Designing a minibinder for a VbhA domain antitoxin

The starting design is an 87-residue minibinder that lays its first strand alongside a strand of the target, an antitoxin VbhA domain-containing protein from Micrococcaceae. Its first helix covers that target strand, while its second and third strands face a target helix.

Target sequence: MAGAHIEFLSVDQLKARREKLLHDAGMSYEELLDGQYTRSLNMAQYLVLDQIRGIDFLLEDYVDGYQCR

Starting design: MSRREFARELAEAIIEVMQEHDPDSDIDVIAEIERNGISLRVSANGKTAIYVHVFSGYVRVKPARPKYYKLKERLKERLEEILEEYQ

The two are predicted to dock like this:
Amino acid sequence: MAGAHIEFLSVDQLKARREKLLHDAGMSYEELLDGQYTRSLNMAQYLVLDQIRGIDFLLEDYVDGYQCR
Amino acid sequence: MSRREFARELAEAIIEVMQEHDPDSDIDVIAEIERNGISLRVSANGKTAIYVHVFSGYVRVKPARPKYYKLKERLKERLEEILEEYQ
């Protein structure tokens, strides 16, 4: 089933979503990274990590003297 | 046109291109509007597919997976057309 959805999120909303994803997973970002390297993540954990990285992409483009990806 | 309307037009164009390429996938776009530009994260079936930044004067498209590499130029051209309308 094909669909499309658009969300507009602020920085504060992105940060809140990031915190909720980690809280619900019961894992830190570093634990998710370690799990990826050791191939110990299940599919749900892998998707959490992917979402966290997507949120970090959206947050990284702030002006604090750094513009690159 | 407002920055919100501009960002929505970018997102809708992205969806159009994605649906032509990947018609069976659910496409999600998350957009964040900042003073320096607009950032968009594009997902297909819950997985990141393409990252997009629109800055003053240019568009950057970064496919996250090989399945979408061939869309880079097409999407860049389409979004640049929209950006040109906002001179």
């Amino acid at each position: 089933m094909a669909g499309a959805h658009i969300e507009f999120l602020s920085v504060d909303q992105l940060k809140a979503r990031r915190e909720k994803l980690l809280h619900d997973a019961g894992m830190s970002y570093e634990e998710l990274l370690d799990g990826q390297y050791t191939r110990s993540l299940n599919m749900a954990q892998y998707l959490v990590l992917d979402q966290i990285r997507g949120i970090d992409f959206l947050l990284e483009d702030y002006v604090d003297g750094y513009q690159c990806r | 046109m407002s920055r919100r309307e501009f960002a929505r037009e970018l997102a809708e164009a992205i969806i159009e291109v994605m649906q032509e390429h990947d018609p069976d996938s659910d496409i999600d776009v998350i957009a964040e509007i900042e003073r320096n530009g607009i950032s968009l994260r594009v997902s297909a079936n819950g997985k990141t597919a393409i990252y997009v930044h629109v800055f003053s004067g240019y568009v950057r498209v970064k496919p996250a997976r090989p399945k979408y590499y061939k869309l880079k130029e097409r999407l860049k051209e389409r979004l640049e057309e929209i950006l040109e309308e906002y001179q």

All structures here are predictions, and every verdict on binding is computed from them rather than measured.

Binder Ile27, Val29 and Ala31 make backbone hydrogen bonds along the target from Gly3 to Leu9, and the binder's first helix rests on target Ala4, Ile6 and Phe8. At the target helix, binder Arg41 and Thr48 engage Asp50, while binder Tyr51 and His53 lie against Phe57. Mutations are always in the binder, and each variant is compared with the working design, the best so far.

1. Is Asp26Ser with Ile30Lys and Thr48Arg a predicted upgrade? Result: No, a large downgrade. The variant has no reliable placement on the target. Originally, Asp26 hydrogen-bonds to the backbone of target Gly3, Ile30 touches target Leu9 and Leu58, and Thr48 bonds to target Asp50. Long, charged side chains may fit poorly at the latter two sites, but no single mutation can be blamed.

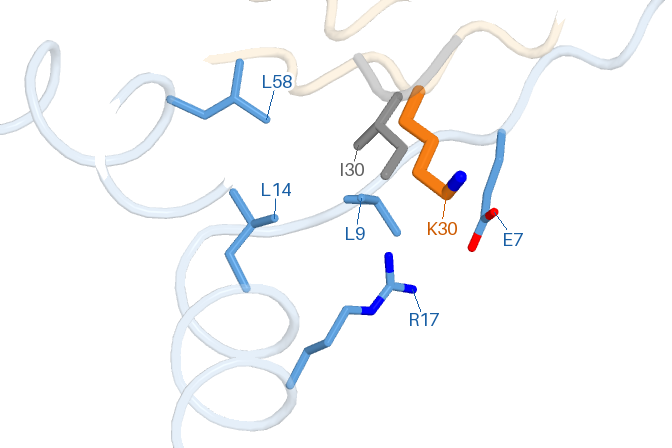
Ile30Lys near target Leu9 and Leu58, with the old side chain gray, the new one orange and target residues blue. Here and below, any dashes link polar atoms that lie close in one sampled model; the text counts only contacts that most of the models share.

2. Is Tyr51Trp predicted to enhance affinity, reduce it or leave it unchanged? Result: Affinity-reducing, by a large predicted margin. Tyr51 lies against target Phe57, whereas the tryptophan variant cannot be placed with confidence. The double ring may be too bulky here.

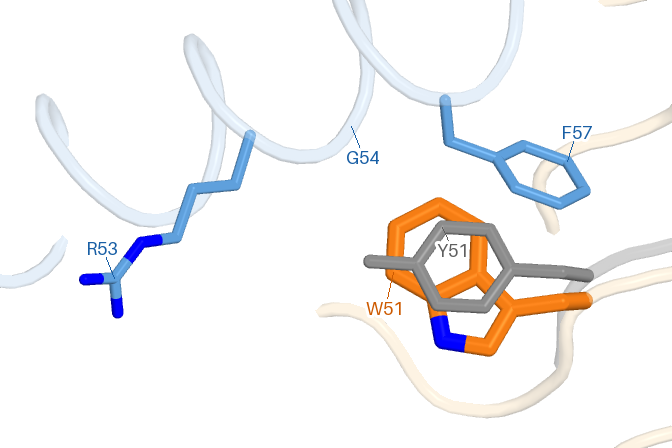
Tyr51Trp beside target Arg53, Gly54 and Phe57.

3. True or false: Thr48Tyr is predicted to outperform the working design. Result: False, it falls far behind. Thr48 hydrogen-bonds to target Asp50 through both backbone and side chain, and with tyrosine no dependable complex emerges. A large ring probably cannot hold its hydroxyl at such close range.

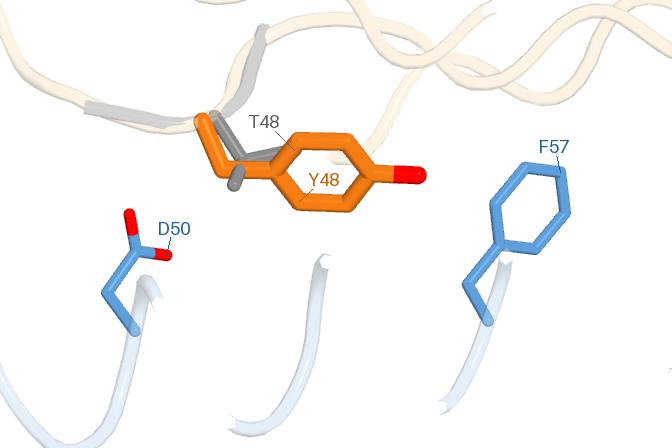
Thr48Tyr, laid onto the earlier design's pose, with target Asp50 and Phe57.

4. Do Arg8Ile, Ile27Val and Ser39Asp help or harm predicted binding? Result: They harm it. Position 8 still touches target Phe8, and position 27 keeps its backbone bonds. Asp39 adds target Phe57 to serine's contact with Leu58, and binder Gln19 gains a bond to the backbone of target Gly3. Nothing obvious is lost, though a carboxylate beside hydrophobic residues could be costly.

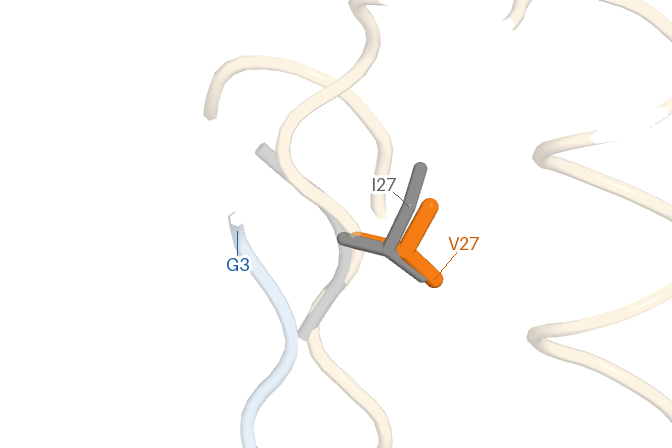
Ile27Val near target Gly3.

5. Is Ile30Thr with Glu34Lys a predicted upgrade? Result: Yes, an upgrade. Thr30 keeps isoleucine's contacts with target Leu9 and Leu58 and adds a hydrogen bond to target Glu7. Glu34 only grazes target Tyr62, but Lys34 bonds to the backbone of target Leu58 and forms a salt bridge with target Asp61. A positive charge plausibly suits this acidic loop, though either mutation could supply the gain. Both enter the working design.

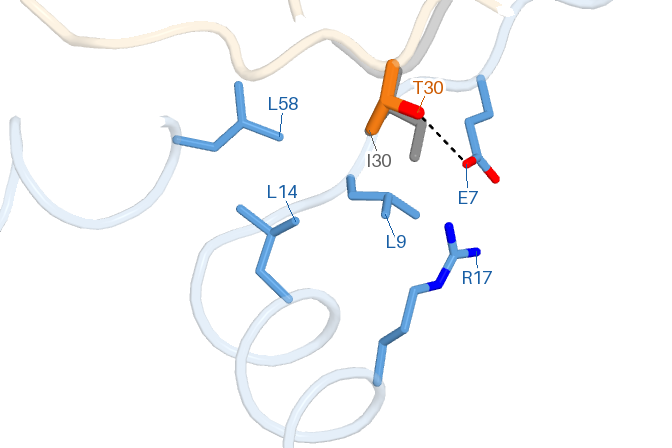
Ile30Thr among target Glu7, Leu9 and Leu58.

6. How should Ala31Arg with Thr48Glu be categorised for predicted affinity? Result: Strongly affinity-reducing. No trustworthy binding arrangement is found. Ala31 normally pairs with the backbone of target Glu7 and Leu9 and touches Phe8, where arginine may crowd. Glu48 would put a negative charge beside target Asp50. Either could be responsible.

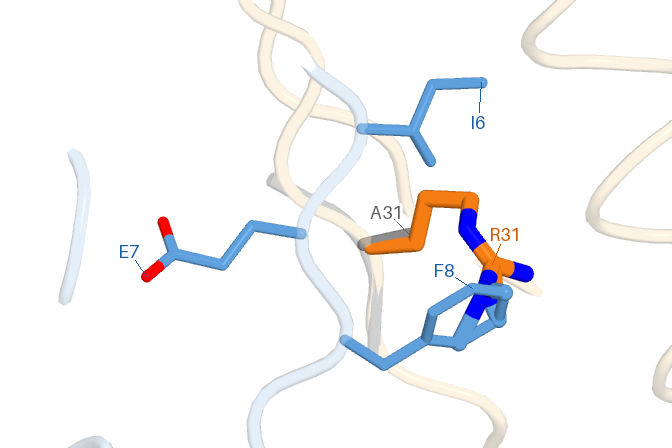
Ala31Arg beside target Ile6, Glu7 and Phe8.

7. True or false: with Thr30 and Lys34 in place, Tyr51Trp is expected to outperform the working design. Result: False, it underperforms badly. This time the complex can be modelled, and tryptophan touches target Gly54 as well as Phe57. The extra contact does not explain the loss, but a large ring pressed against the helix may disturb the fit.

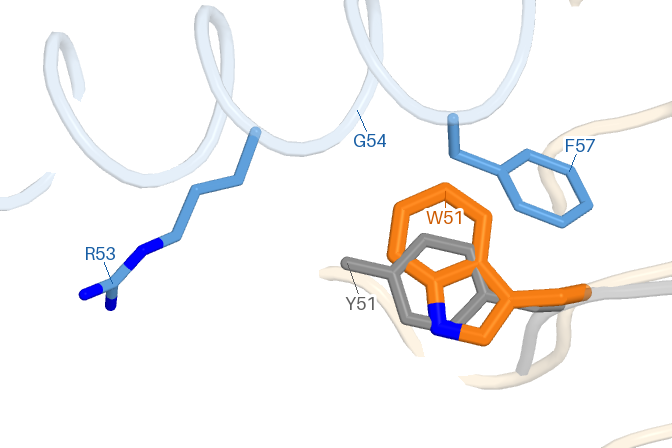
Tyr51Trp with target Arg53, Gly54 and Phe57.

8. Does Lys47Leu help or harm predicted binding? Result: It helps. In the working design, Lys47 only brushes the target's Leu47 and Asp50. The new leucine settles against both and against target Tyr46. A compact hydrophobic side chain probably covers this largely nonpolar patch better than a flexible, charged one. The mutation is kept.

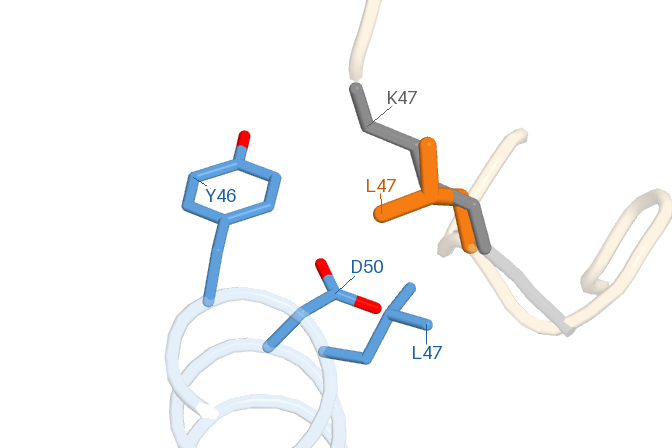
Binder Lys47Leu facing target Tyr46, Leu47 and Asp50.

9. Do Ala7Ser, Ile15Val and Leu40Asp make a predicted upgrade? Result: No, a downgrade. Ser7 still meets target Phe8, Val15 still meets target Ala4 and Ile6, and position 40 remains marginal to target Phe57 and Leu58. Binder His53 even gains contact with Phe57. The contacts leave the loss unexplained, although aspartate in place of leucine might weaken the binder's own fold.

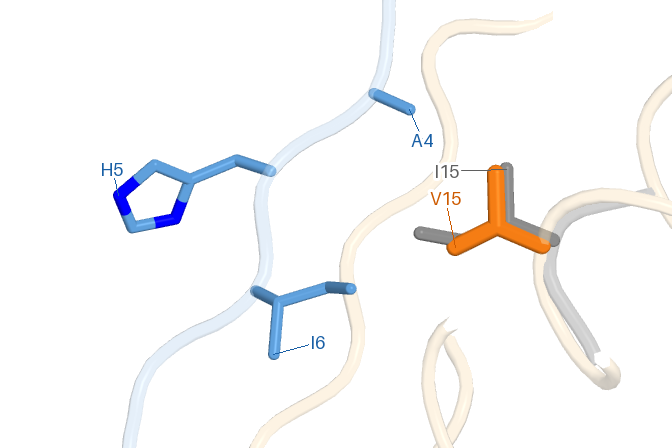
Ile15Val near target Ala4, His5 and Ile6.

10. Which category of predicted affinity fits Ala31Leu with Ile33Val and Tyr51Phe? Result: Affinity-neutral. Leu31 preserves the strand pairing, and both it and Val33 still touch target Phe8. Phe51 meets target Gly54 as well as Phe57, while binder Thr30 loses its hold on target Glu7. These hydrophobic swaps seem tolerated together, and the tyrosine hydroxyl appears dispensable. The working design stays.

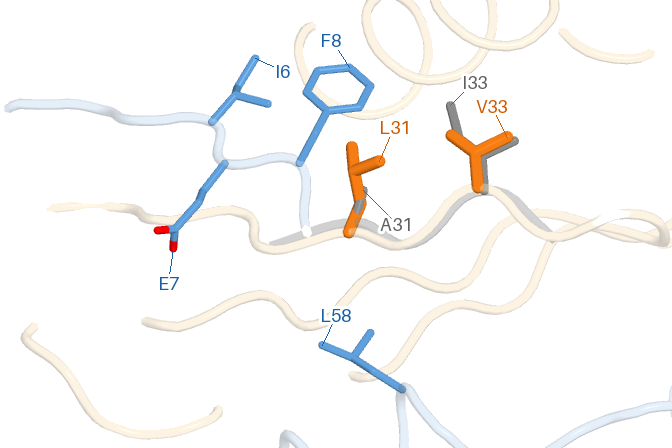
Ala31Leu and Ile33Val near target Ile6, Phe8 and Leu58.

11. True or false: Ile15Asn with Val29Ala and Ser39Pro is predicted to beat the working design. Result: False, it does far worse. Asn15 keeps target Ala4 but loses Ile6. Ala29 retains its backbone bonds, and Pro39 touches target Phe57 and Leu58 as serine does in the working design. However, binder Asp26 and Ile27 lose their bonds to target Gly3, and Thr30 its bond to target Glu7. Thinner hydrophobic packing, or a proline within a strand, may loosen the pairing.

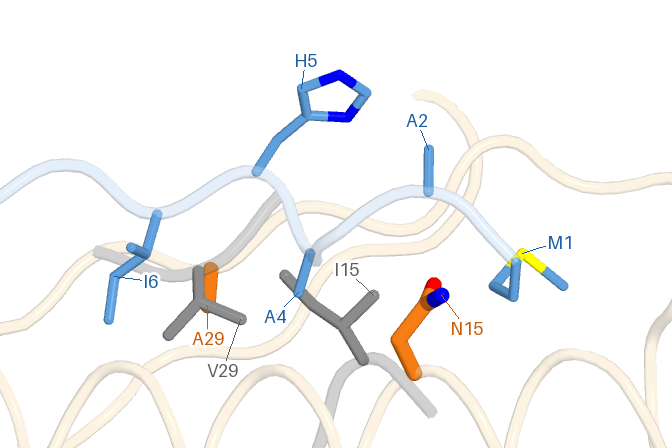
Val29Ala and Ile15Asn near target Ala4, His5 and Ile6.

12. Do Asp28Asn and Arg60Gln help or harm predicted binding? Result: Neither, really. Position 28 skims target His5 before and after. Arg60 has only a glancing contact with target Tyr66 and Cys68, and Gln60 has no consistent partner. Both positions appear peripheral, and neither mutation is kept.

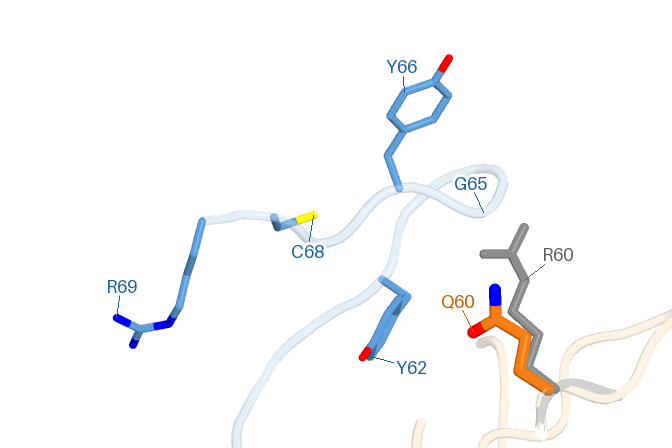
Arg60Gln near target Tyr62, Tyr66 and Cys68.

13. Is Arg8Gln a predicted upgrade? Result: No, more of a sidegrade. Glutamine rests on target Phe8 as arginine does, which suggests that the contact needs no positive charge. Arg8 stays.

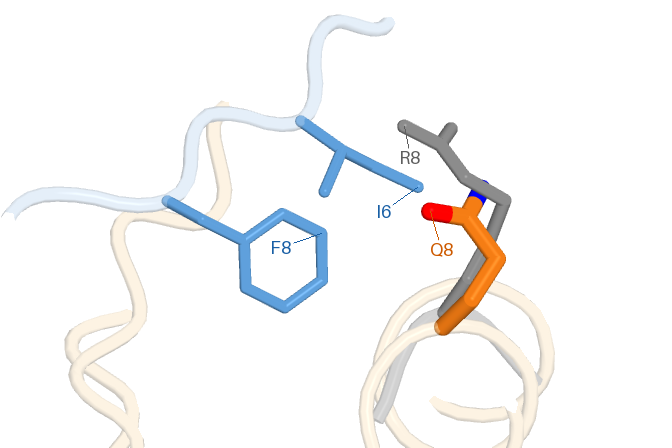
Binder Arg8Gln beside target Ile6 and Phe8.

14. Is Arg41Ala expected to be affinity-enhancing, affinity-reducing or affinity-neutral? Result: Affinity-reducing in the prediction. Arg41 forms a salt bridge with target Asp50 and lies along target Gly54 and Leu58. Alanine keeps only the Leu58 contact, so arginine's charge, its reach or both probably matter.

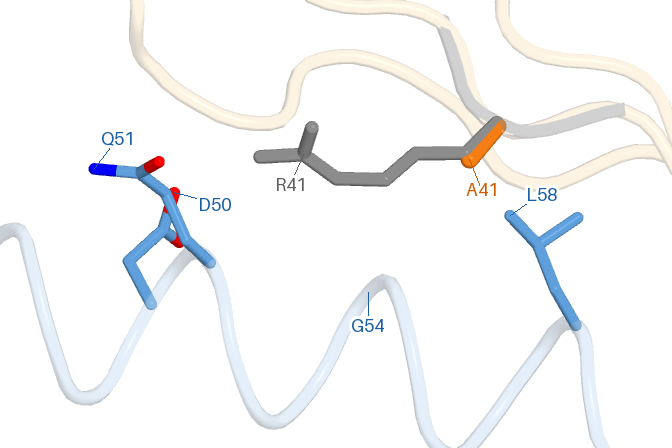
Arg41Ala facing target Asp50, Gly54 and Leu58.

15. True or false: now that the binder carries Leu47, Tyr51Trp is predicted to outperform the working design. Result: False, it plainly underperforms. Tryptophan again adds target Gly54 to the Phe57 contact. Losses in three backgrounds suggest a poor local fit.

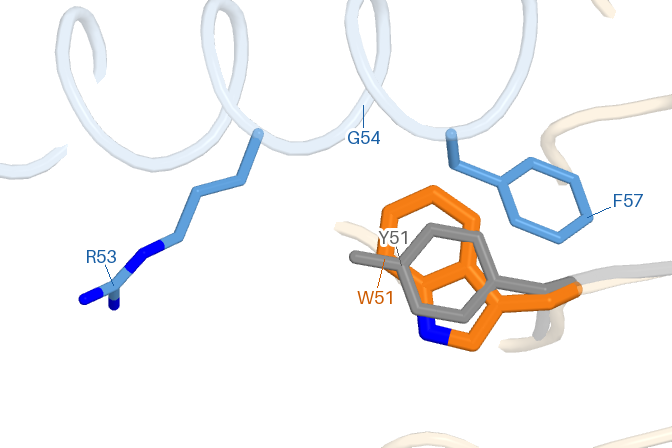
Tyr51Trp against target Gly54 and Phe57.

16. Do Asp26Gln, Glu32Arg and Thr48Ser help or harm predicted binding? Result: They help. Gln26 keeps the bond to target Gly3 and also nestles against it. Glu32 touches only target Leu14, whereas Arg32 also reaches target Val11 and Leu58, bonds to the backbone of Leu58 and Leu59, and forms a salt bridge with Asp61. Ser48 preserves the bonds to target Asp50, though binder Leu47 slips off target Leu47. Arg32 shows the most new contact, but its contribution is not isolated. All three are carried forward.

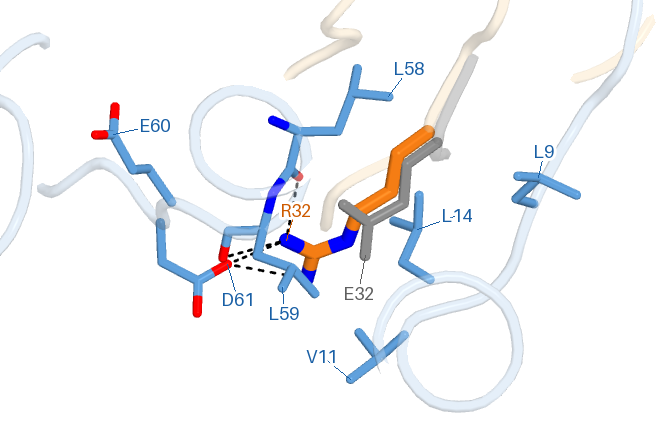
Glu32Arg among target Val11, Leu14, Leu58, Leu59 and Asp61.

17. Is Ile27Val with Ala31Val a predicted upgrade? Result: No, a sidegrade. Both valines keep the strand pairing, which uses backbone atoms, and Val31 still touches target Phe8. Binder Gln19 gains a bond to target Gly3, and binder Leu47 trades target Asp50 for target Leu47. The working design is unchanged.

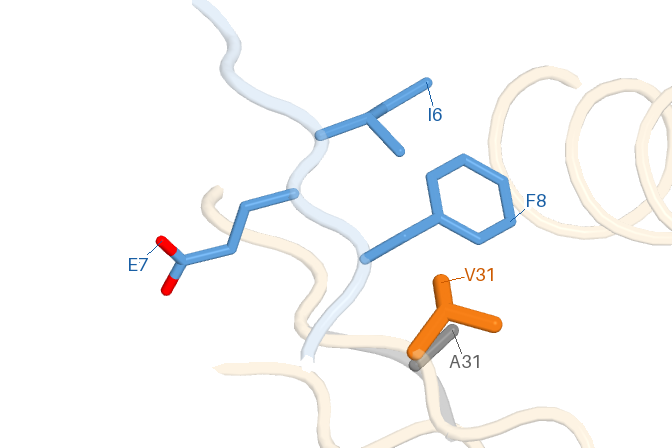
Ala31Val beside target Ile6, Glu7 and Phe8.

18. Where do Leu40Phe and Tyr51Glu fall in predicted affinity? Result: Affinity-neutral. Position 40 still hardly reaches target Phe57 and Leu58, and Glu51 touches Phe57 as tyrosine does. In this pairing at least, position 51 needs no aromatic ring, which fits bulk being tryptophan's problem. Neither mutation is adopted.

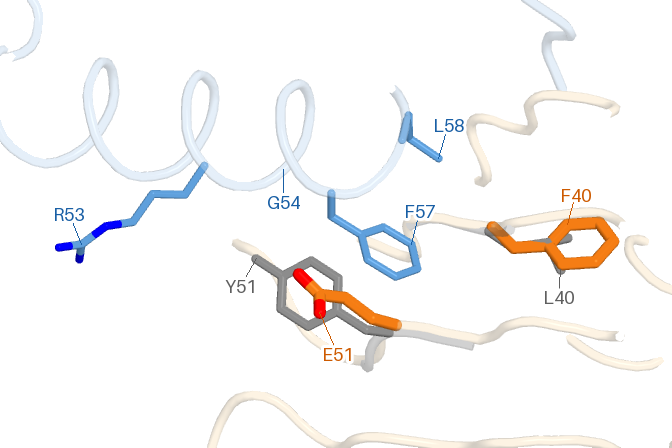
Tyr51Glu and Leu40Phe near target Gly54, Phe57 and Leu58.

19. True or false: Ala7Gly with Ile27Val and Ala31Val is expected to outperform the working design. Result: False, the two roughly tie. Gly7 gives up most of alanine's contact with target Phe8, while the valines and the shifts at binder Gln19 and Leu47 repeat variant 17. The alanine methyl therefore seems to contribute little in this background. The mutations are not kept.

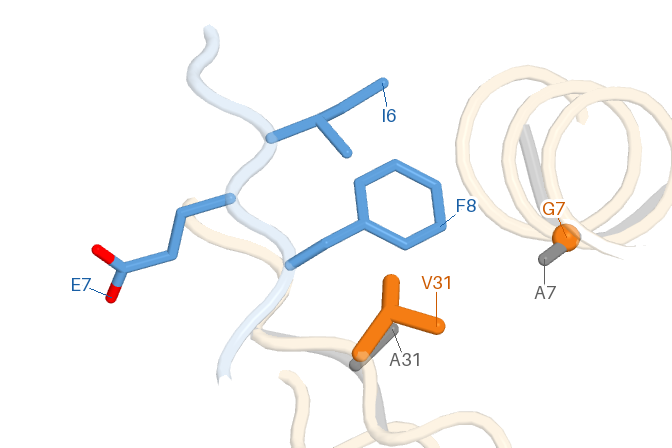
Ala31Val and Ala7Gly near target Ile6, Glu7 and Phe8.

The best design is variant 16, which carries Asp26Gln, Ile30Thr, Glu32Arg, Glu34Lys, Lys47Leu and Thr48Ser. It is predicted to bind far better than the start, with a confidently modelled interface. Here binder Lys34 bonds to the backbone of target Leu58 and Glu60, while Arg32 holds the salt bridge to target Asp61. Binder Asn36, His53 and Phe55 also engage target Tyr62.

Final design: MSRREFARELAEAIIEVMQEHDPDSQIDVTARIKRNGISLRVSANGLSAIYVHVFSGYVRVKPARPKYYKLKERLKERLEEILEEYQ

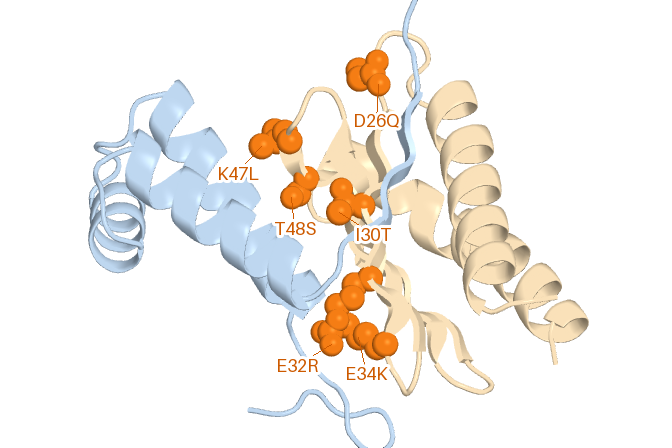
The final complex, with the target pale blue, the binder pale orange and side chains that differ from the start as orange spheres.

The predictions favor a binder that pairs its backbone with the target's edge strand through positions 27, 29 and 31, while hydrophobic residues such as Ile15 and Ile33 cover target Ile6 and Phe8. Modest hydrophobic swaps at 27, 31 and 33 are tolerated. Around target Asp50, they favor arginine at 41, a small hydroxyl side chain at 48 and leucine at 47 against target Tyr46. Positive side chains at 32 and 34 appear to suit the end of the target helix and its acidic loop, and threonine at 30 can reach target Glu7, although each arrives alongside other mutations.

The clearest things to avoid are tryptophan at 51, tyrosine at 48 and trimming Arg41 to alanine. With less certainty, since they appear only in combinations, the predictions also disfavor long, charged residues at 30, 31 and 48, asparagine at 15, alanine at 29, proline or aspartate at 39, and aspartate at 40.